Exploring a minibinder against a Prevotellaceae DUF5024 protein

The target is a DUF5024 domain-containing protein from Prevotellaceae: MKRTLCTLCLCLLAWLAASAQNQIDELVSHYSIIGNGSFTTVVKRNPKTRAVQMVVKTLTLSGQHTRSMLRAFTQEKNSGTWMERKEGDTTILTLVTHQPGKERIYTLRYSADNAYTGSKTTIIITMK

The starting design is an 84-residue minibinder: GNEEEVDVDDYKLTMIDAIEFVKGPDAPALRKMLEKKLKRLENASPEAIMKAIVKFLMKYLSDDDDDDDYEYEVTFREDDDDDQ

Backbone model:
């Protein structure tokens, strides 16, 4: 009984950690499927080995969805190296994370005071 | 049509932001180089533009040499369909 409870708790904690991890990827995938914005993917591949070298995903969202993407970036802030800067009314967030064999760069460009201007999210995945 | 055309200025700005984070003090010069390349491509297909941006990023983000012919697969999806 106690060993079974401990195992279930560890699995639940691992599941929660995986679910909280990389919410930006999940939102980009979600919006790319339901079509609430334009979505572009570029895959750079070694033609001899077929190995993927780089993936660039770009998602443009309408303003009504910018708040959700901003929340996802903010929730992931501590998962990597974070930079925030402003250019006029535009805010640019950058988050760099590392996984074995991969570097991921997430960017969000949005206007903080305008729910109607939309936003642009980019994910750059580089295989190391 | 052209309603499905990729907004090159948005891609340019996003890529410049990624470069500025990675390259630090060299980012302004890299931004100008990318802007020149994209200006020469303003009448190119969206696929050609995205390939040029990815080639530029791979050179500066991964220190990879561009002497191999890499295969690029570009996919576009637009928002304006509210069916299916």
């Amino acid at each position: 009984m106690k060993r079974t409870l401990c195992t279930l708790c560890l699995c639940l904690l691992a599941w929660l950690a995986a679910s909280a991890q990389n919410q930006i990827d999940e939102l980009v995938s979600h919006y790319s499927i339901i079509g609430n914005g334009s979505f572009t993917t570029v895959v750079k591949r070694n033609p001899k080995t077929r190995a993927v070298q780089m993936v660039v995903k770009t998602l443009t969202l309408s303003g009504q969805h910018t708040r959700s993407m901003l929340r996802a970036f903010t929730q992931e802030k501590n998962s990597g190296t974070w930079m925030e800067r402003k250019e006029g009314d535009t805010t640019i967030l950058t988050l760099v994370t590392h996984q074995p064999g991969k570097e991921r760069i997430y960017t969000l460009r949005y206007s903080a005071d305008n729910a109607y201007t939309g936003s642009k999210t980019t994910i750059i995945i580089t295989m190391k | 049509g052209n309603e499905e055309e990729v907004d090159v200025d948005d891609y340019k700005l996003t890529m410049i932001d990624a470069i500025e984070f990675v390259k630090g003090p060299d980012a302004p010069a890299l931004r100008k180089m990318l802007e020149k390349k994209l200006k020469r491509l303003e009448n190119a297909s969206p696929e050609a533009i995205m390939k040029a941006i990815v080639k530029f990023l791979m050179k500066y983000l991964s220190d990879d040499d561009d002497d191999d012919d890499y295969e690029y697969e570009v996919t576009f999806r637009e928002d304006d369909d509210d069916d299916q």

The site lies mostly on the target's beta strands, where valines, isoleucines and threonines are accompanied by positive side chains such as Arg85, Arg109 and Lys120. The binder rests helices 1 and 3 on this surface and pairs its own strand, backbone to backbone, with target residues Phe39 to Arg45.

Nothing here is measured in a lab: the structures are computed, and each effect is judged by how a structure prediction model rates the interface. Each variant is built on the baseline, the best design so far, and compared with it. Residues belong to the binder unless assigned to the target.

1. Q: What does valine in place of Asp10 do? A: It is predicted to bind worse. Asp10, in helix 1, lies against target Lys120, while the variant cannot be placed reliably on the target. Losing a negative charge beside a lysine may be the cause. The baseline stays.

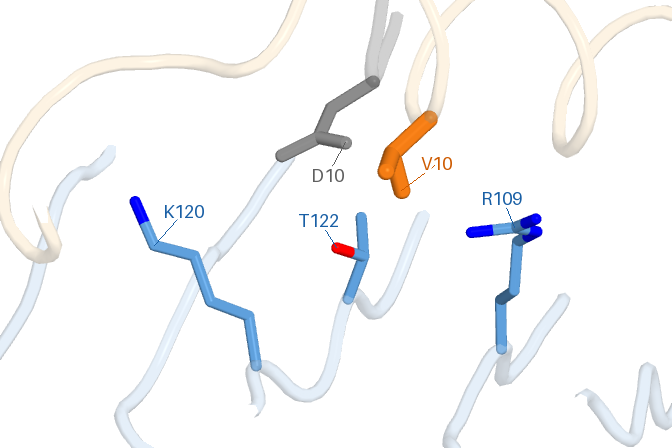
Valine (orange) in place of Asp10 (gray), with target Arg109, Lys120 and Thr122 in blue. Each close-up shows one of several predicted models, with close polar atoms joined by dashes; the text follows the consensus of the predictions, so the two can differ.

2. Q: How does glutamate in place of Asp7 fare? A: Predicted affinity is essentially unchanged. Asp7 sits in a loop without a lasting target partner, and the longer glutamate only grazes target Ser38. The substitution is not kept.

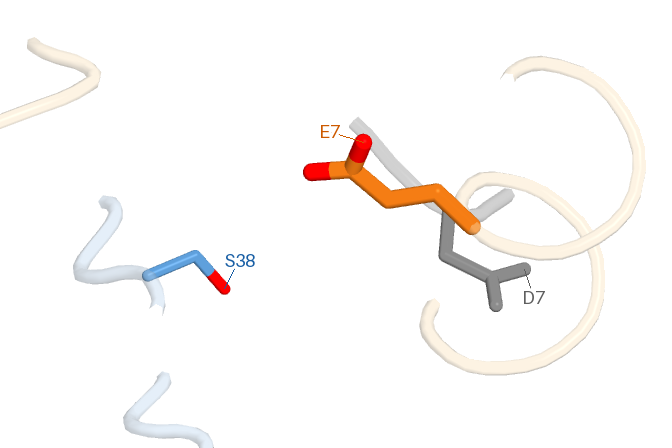
Glutamate in place of Asp7, with target Ser38.

3. Q: What about alanine in place of Met58? A: This is predicted to stabilize the complex. In helix 3, methionine meets target Lys44, Gln53 and Met54; alanine keeps all but Gln53. Elsewhere, Asp10 gains a salt bridge to target Lys120. A small, helix-friendly side chain may let the binder settle more comfortably. Ala58 joins the baseline.

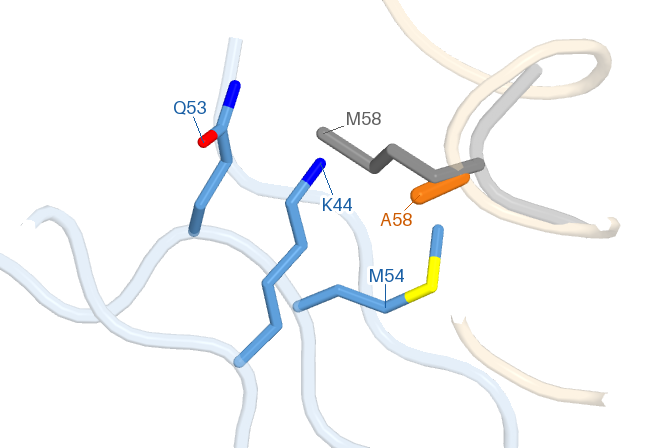
Alanine in place of Met58, with target Lys44, Gln53 and Met54.

4. Q: What follows from glycine in place of Glu5, methionine in place of Val54 and tryptophan in place of Glu73? A: The predicted effect is strongly negative. In the baseline, loop residue Glu5 has no regular partner, Val54 in helix 3 nestles against target Val42 and Val56, and Glu73 pairs with the backbone of target Val43. The variant has no trustworthy placement, so crowding by the larger side chains is only a guess. None is kept.

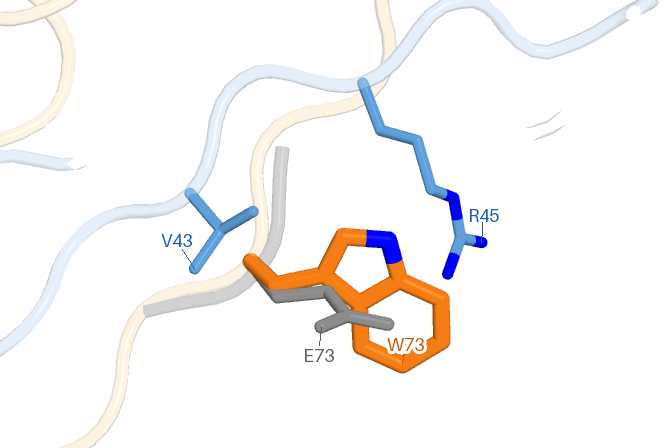
Tryptophan in place of Glu73, with target Val43 and Arg45.

5. Q: And glutamine in place of Asp17, leucine in place of Glu73 and phenylalanine in place of Arg77? A: Predicted affinity is far lower. Asp17 in helix 1 normally forms salt bridges with target Arg85 and Arg109, Glu73 belongs to the paired strand, and loop residue Arg77 hydrogen-bonds to the backbone of target Ser32. Lost polar contacts may matter, but the modelled complex is too uncertain to show which. The baseline stands.

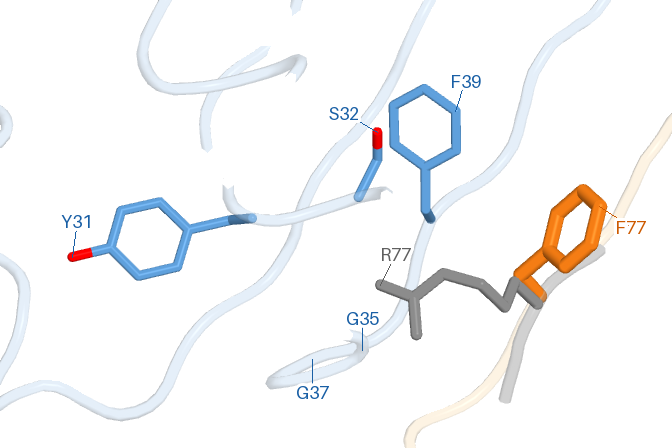
Phenylalanine in place of Arg77, with target Ser32, Gly35 and Phe39.

6. Q: What happens with tyrosine in place of Leu57, serine in place of Thr75 and asparagine in place of Glu78? A: The variant is predicted to bind better. Leu57 in helix 3 only brushes target Met54 and Ile124, whereas tyrosine rests on target Val56 and hydrogen-bonds to target Thr126. A ring tipped with a hydroxyl plausibly suits this mixed surface. Ser75 preserves the backbone pairing with target Thr41, and Asn78 sits more fully against target Ser38. Tyr11 also gains contact with target Leu59 and a hydrogen bond to the backbone of target Thr60. Credit cannot be divided, and all three are carried forward.

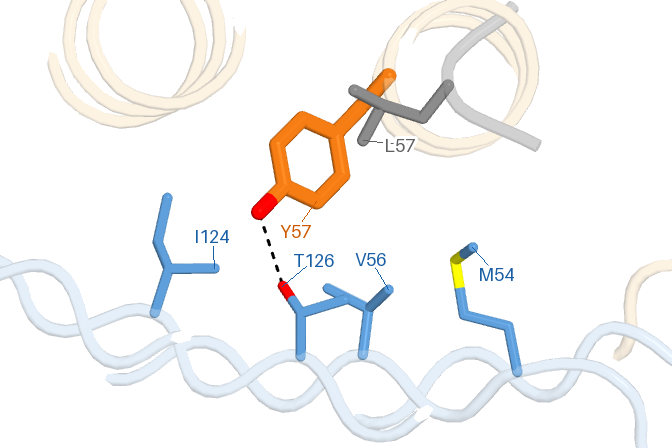
Tyrosine in place of Leu57, with target Met54, Val56, Ile124 and Thr126.

7. Q: How does asparagine in place of Arg77 compare? A: The predicted effect is neutral. Arginine's hydrogen bond to the backbone of target Gly35 disappears, but packing and backbone pairing with target Phe39 survive. The long side chain seems dispensable here, though the baseline retains it.

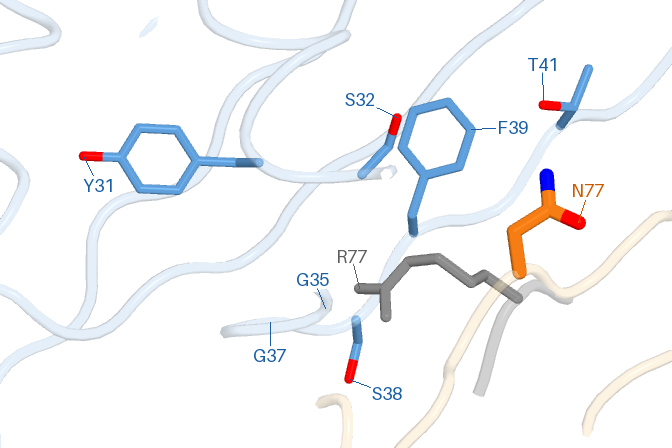
Asparagine in place of Arg77, with target Gly35 and Phe39.

8. Q: What does threonine in place of Val54 do? A: It is predicted to destabilize the complex. Both side chains touch target Val42 and Val56, but threonine brings a hydroxyl to a greasy patch, probably at a cost. Tyr11 also loses its hold on target Leu59 and Thr60. Valine stays.

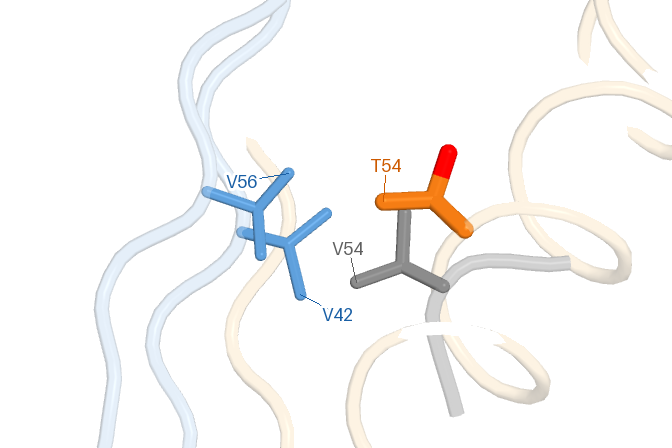
Threonine in place of Val54, with target Val42 and Val56.

9. Q: What about lysine in place of Asp10, serine in place of Thr14 and tyrosine in place of Glu73? A: This variant is inferior by the score. Lys10 reaches target Thr60 and Lys120 but gives up the salt bridge to target Arg109. Ser14, in helix 1, hydrogen-bonds to target Thr122 but sheds threonine's packing with target Thr107, Arg109 and Ile124. Tyr73 keeps the strand paired without the salt bridge to target Arg45. Any of these losses could contribute, and the set is dropped.

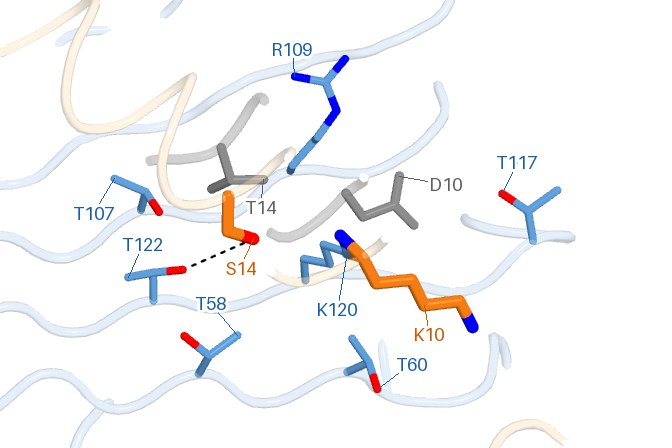
Serine in place of Thr14 and lysine in place of Asp10, with target Thr60, Arg109, Lys120 and Thr122.

10. Q: How do tyrosine in place of Thr14, methionine in place of Glu73 and valine in place of Arg77 fare? A: Together they are predicted to bind far worse. No dependable arrangement emerges. Tyrosine may be too large for threonine's niche by target Thr107 and Thr122, while the other substitutions remove charged side chains near target Arg45 and Gly35. The baseline is unchanged.

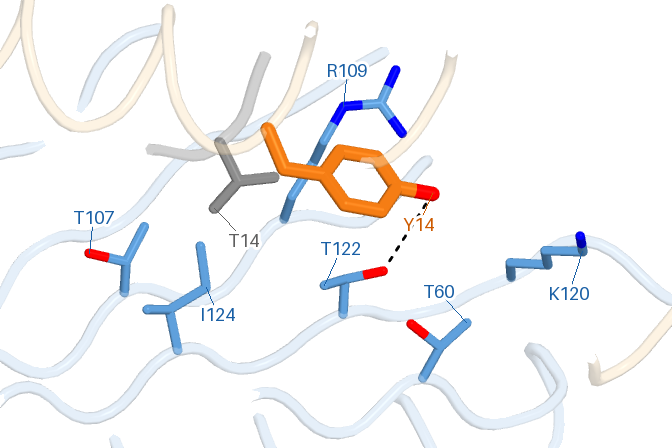
Tyrosine in place of Thr14, with target Thr107, Arg109, Thr122 and Ile124.

11. Q: What does glutamate in place of Asp7 do on the current baseline? A: The predicted effect is negative. A faint contact shifts from target Lys120 to target Ser38. Asp10 loses its salt bridge to target Arg109, and Tyr11 parts from target Leu59 and the backbone of target Thr60. The same substitution is neutral in variant 2, so its effect appears to depend on the surrounding design. Asp7 stays.

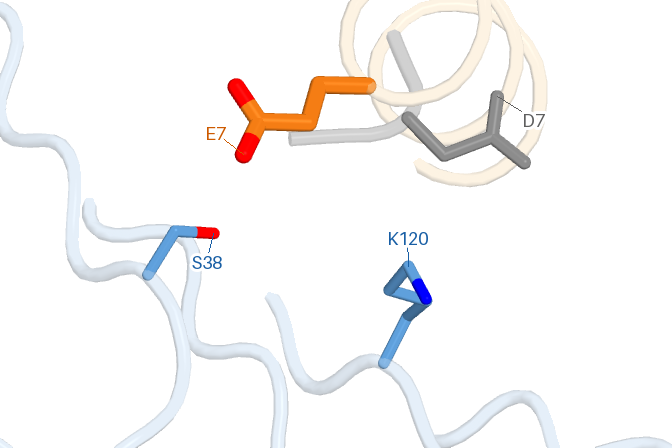
Glutamate in place of Asp7, with target Ser38 and Lys120.

12. Q: And glutamine in place of Tyr11? A: Predicted affinity is lower. From helix 1, tyrosine spreads over target Thr58, Leu59, Thr60 and Thr122, hydrogen-bonding to target Thr60. Glutamine offers just a hydrogen bond to target Thr58, apparently a poor exchange for the broad ring. Tyr11 remains.

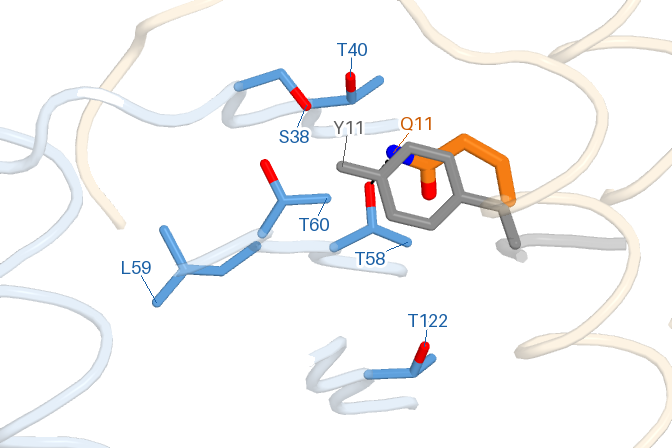
Glutamine in place of Tyr11, with target Thr58, Leu59, Thr60 and Thr122.

13. Q: What comes of isoleucine in place of Lys51? A: The variant is superior by the score. Neither side chain at this helix 3 position consistently touches the target, and elsewhere Val22 loses contact with target Ile105, so the contacts do not explain the gain. Ile51 enters the baseline.

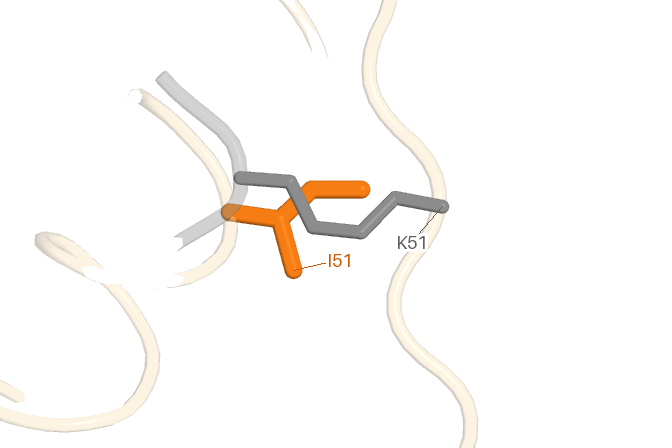
Isoleucine in place of Lys51, with no target residue near enough to draw.

14. Q: How does alanine in place of Val74 compare? A: It is predicted to bind worse. Valine on the binder's strand leans on target Val42, while alanine scarcely reaches target Thr41 and Val42, probably leaving the spot underfilled. Tyr11 again loses target Leu59 and its bond to the backbone of target Thr60. Val74 is retained.

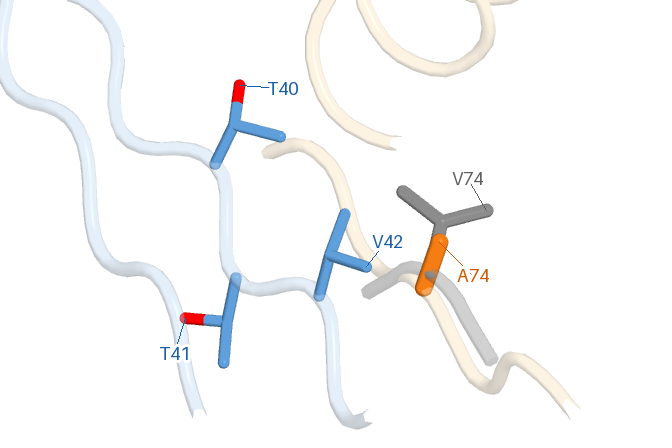
Alanine in place of Val74, with target Thr40, Thr41 and Val42.

15. Q: What happens with lysine in place of Leu13, glycine in place of Asp69 and isoleucine in place of Arg77? A: They are predicted to destabilize the complex greatly. Position 13 in helix 1 still touches target Arg109, now with a potentially repelling charge. Loop position 69 skims target Pro47 as before. Ile77 keeps target Phe39 but lacks arginine's bonds to the backbone of target Ser32 and Gly37, though variant 7 cautions against blaming such a loss alone. Tyr11 also lets go of target Leu59 and Thr60. Nothing is carried forward.

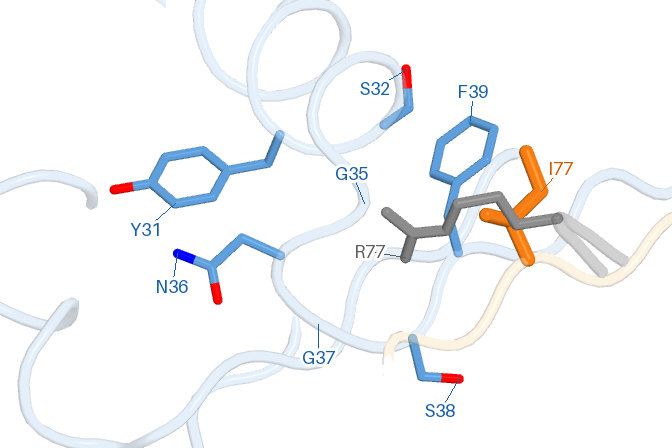
Isoleucine in place of Arg77, with target Ser32, Gly37 and Phe39.

16. Q: What about asparagine in place of Asp10, phenylalanine in place of Tyr11 and glutamine in place of Glu71? A: Predicted affinity is much lower. Asn10 loses the salt bridge to target Arg109. Phe11 lies on target Val56, Thr58 and Ile124 but has no hydroxyl for target Thr60. On the strand, Gln71 trades a salt bridge with target Arg50 for a hydrogen bond, and elsewhere Tyr57 loses its bond to target Thr126. Similar shapes seem unable to replace the missing polar groups. The baseline holds.

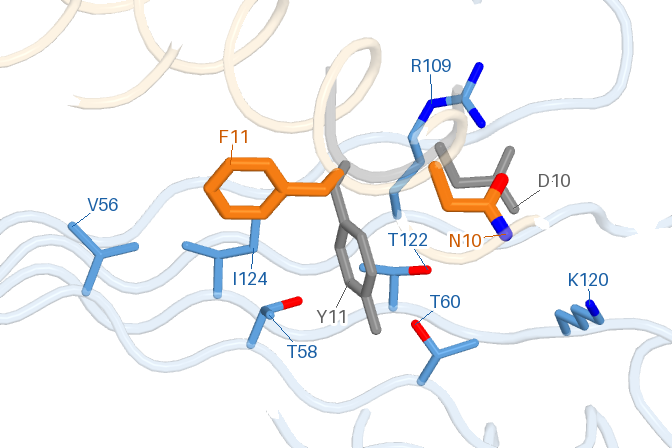
Phenylalanine in place of Tyr11 and asparagine in place of Asp10, with target Thr58, Thr60 and Arg109.

The best design is variant 13, which carries Ile51, Tyr57, Ala58, Ser75 and Asn78. Its interface is modelled with confidence, and it is predicted to bind far better than the start.

Its sequence is: GNEEEVDVDDYKLTMIDAIEFVKGPDAPALRKMLEKKLKRLENASPEAIMIAIVKFYAKYLSDDDDDDDYEYEVSFRNDDDDDQ

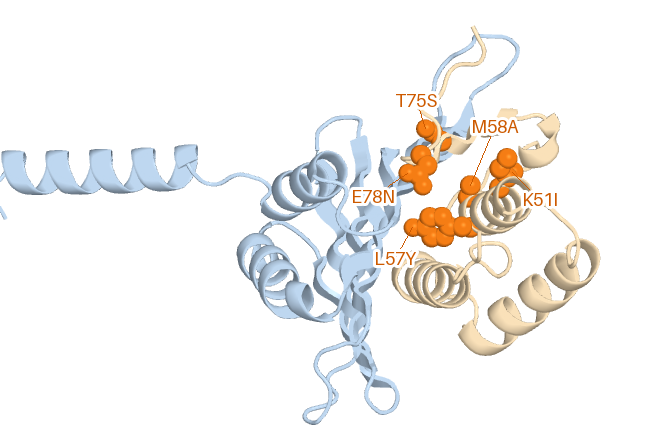
The final complex, with the target pale blue, the binder pale orange and side chains that differ from the start as orange spheres.

So what does this target want? In helix 1, the predictions favor tyrosine at position 11, whose hydrogen bonding to target Thr60 is disrupted in many inferior variants. They also favor aspartate at 10, facing the target's positive side chains. The best design keeps a compact Thr14 and points Asp17 and Glu20 at target Arg85, although none of these three is tested alone.

In helix 3, the predictions favor nonpolar valine at 54, small alanine at 58 and, for unclear reasons, isoleucine at 51. Tyrosine at 57 reaches target Thr126 as part of a favorable combination. Along the strand, the preferred design keeps its backbone pairing, Val74 against target Val42, and glutamates at 71 and 73 opposite target Arg50 and Arg45, while position 77 accepts arginine or asparagine.

The predictions argue against shrinking Tyr11 or Val74, making position 54 polar, or lengthening Asp7. Removing the acids that face target arginines and putting hydrophobic side chains at 73 or 77 also look risky, though most of that evidence comes from combined substitutions.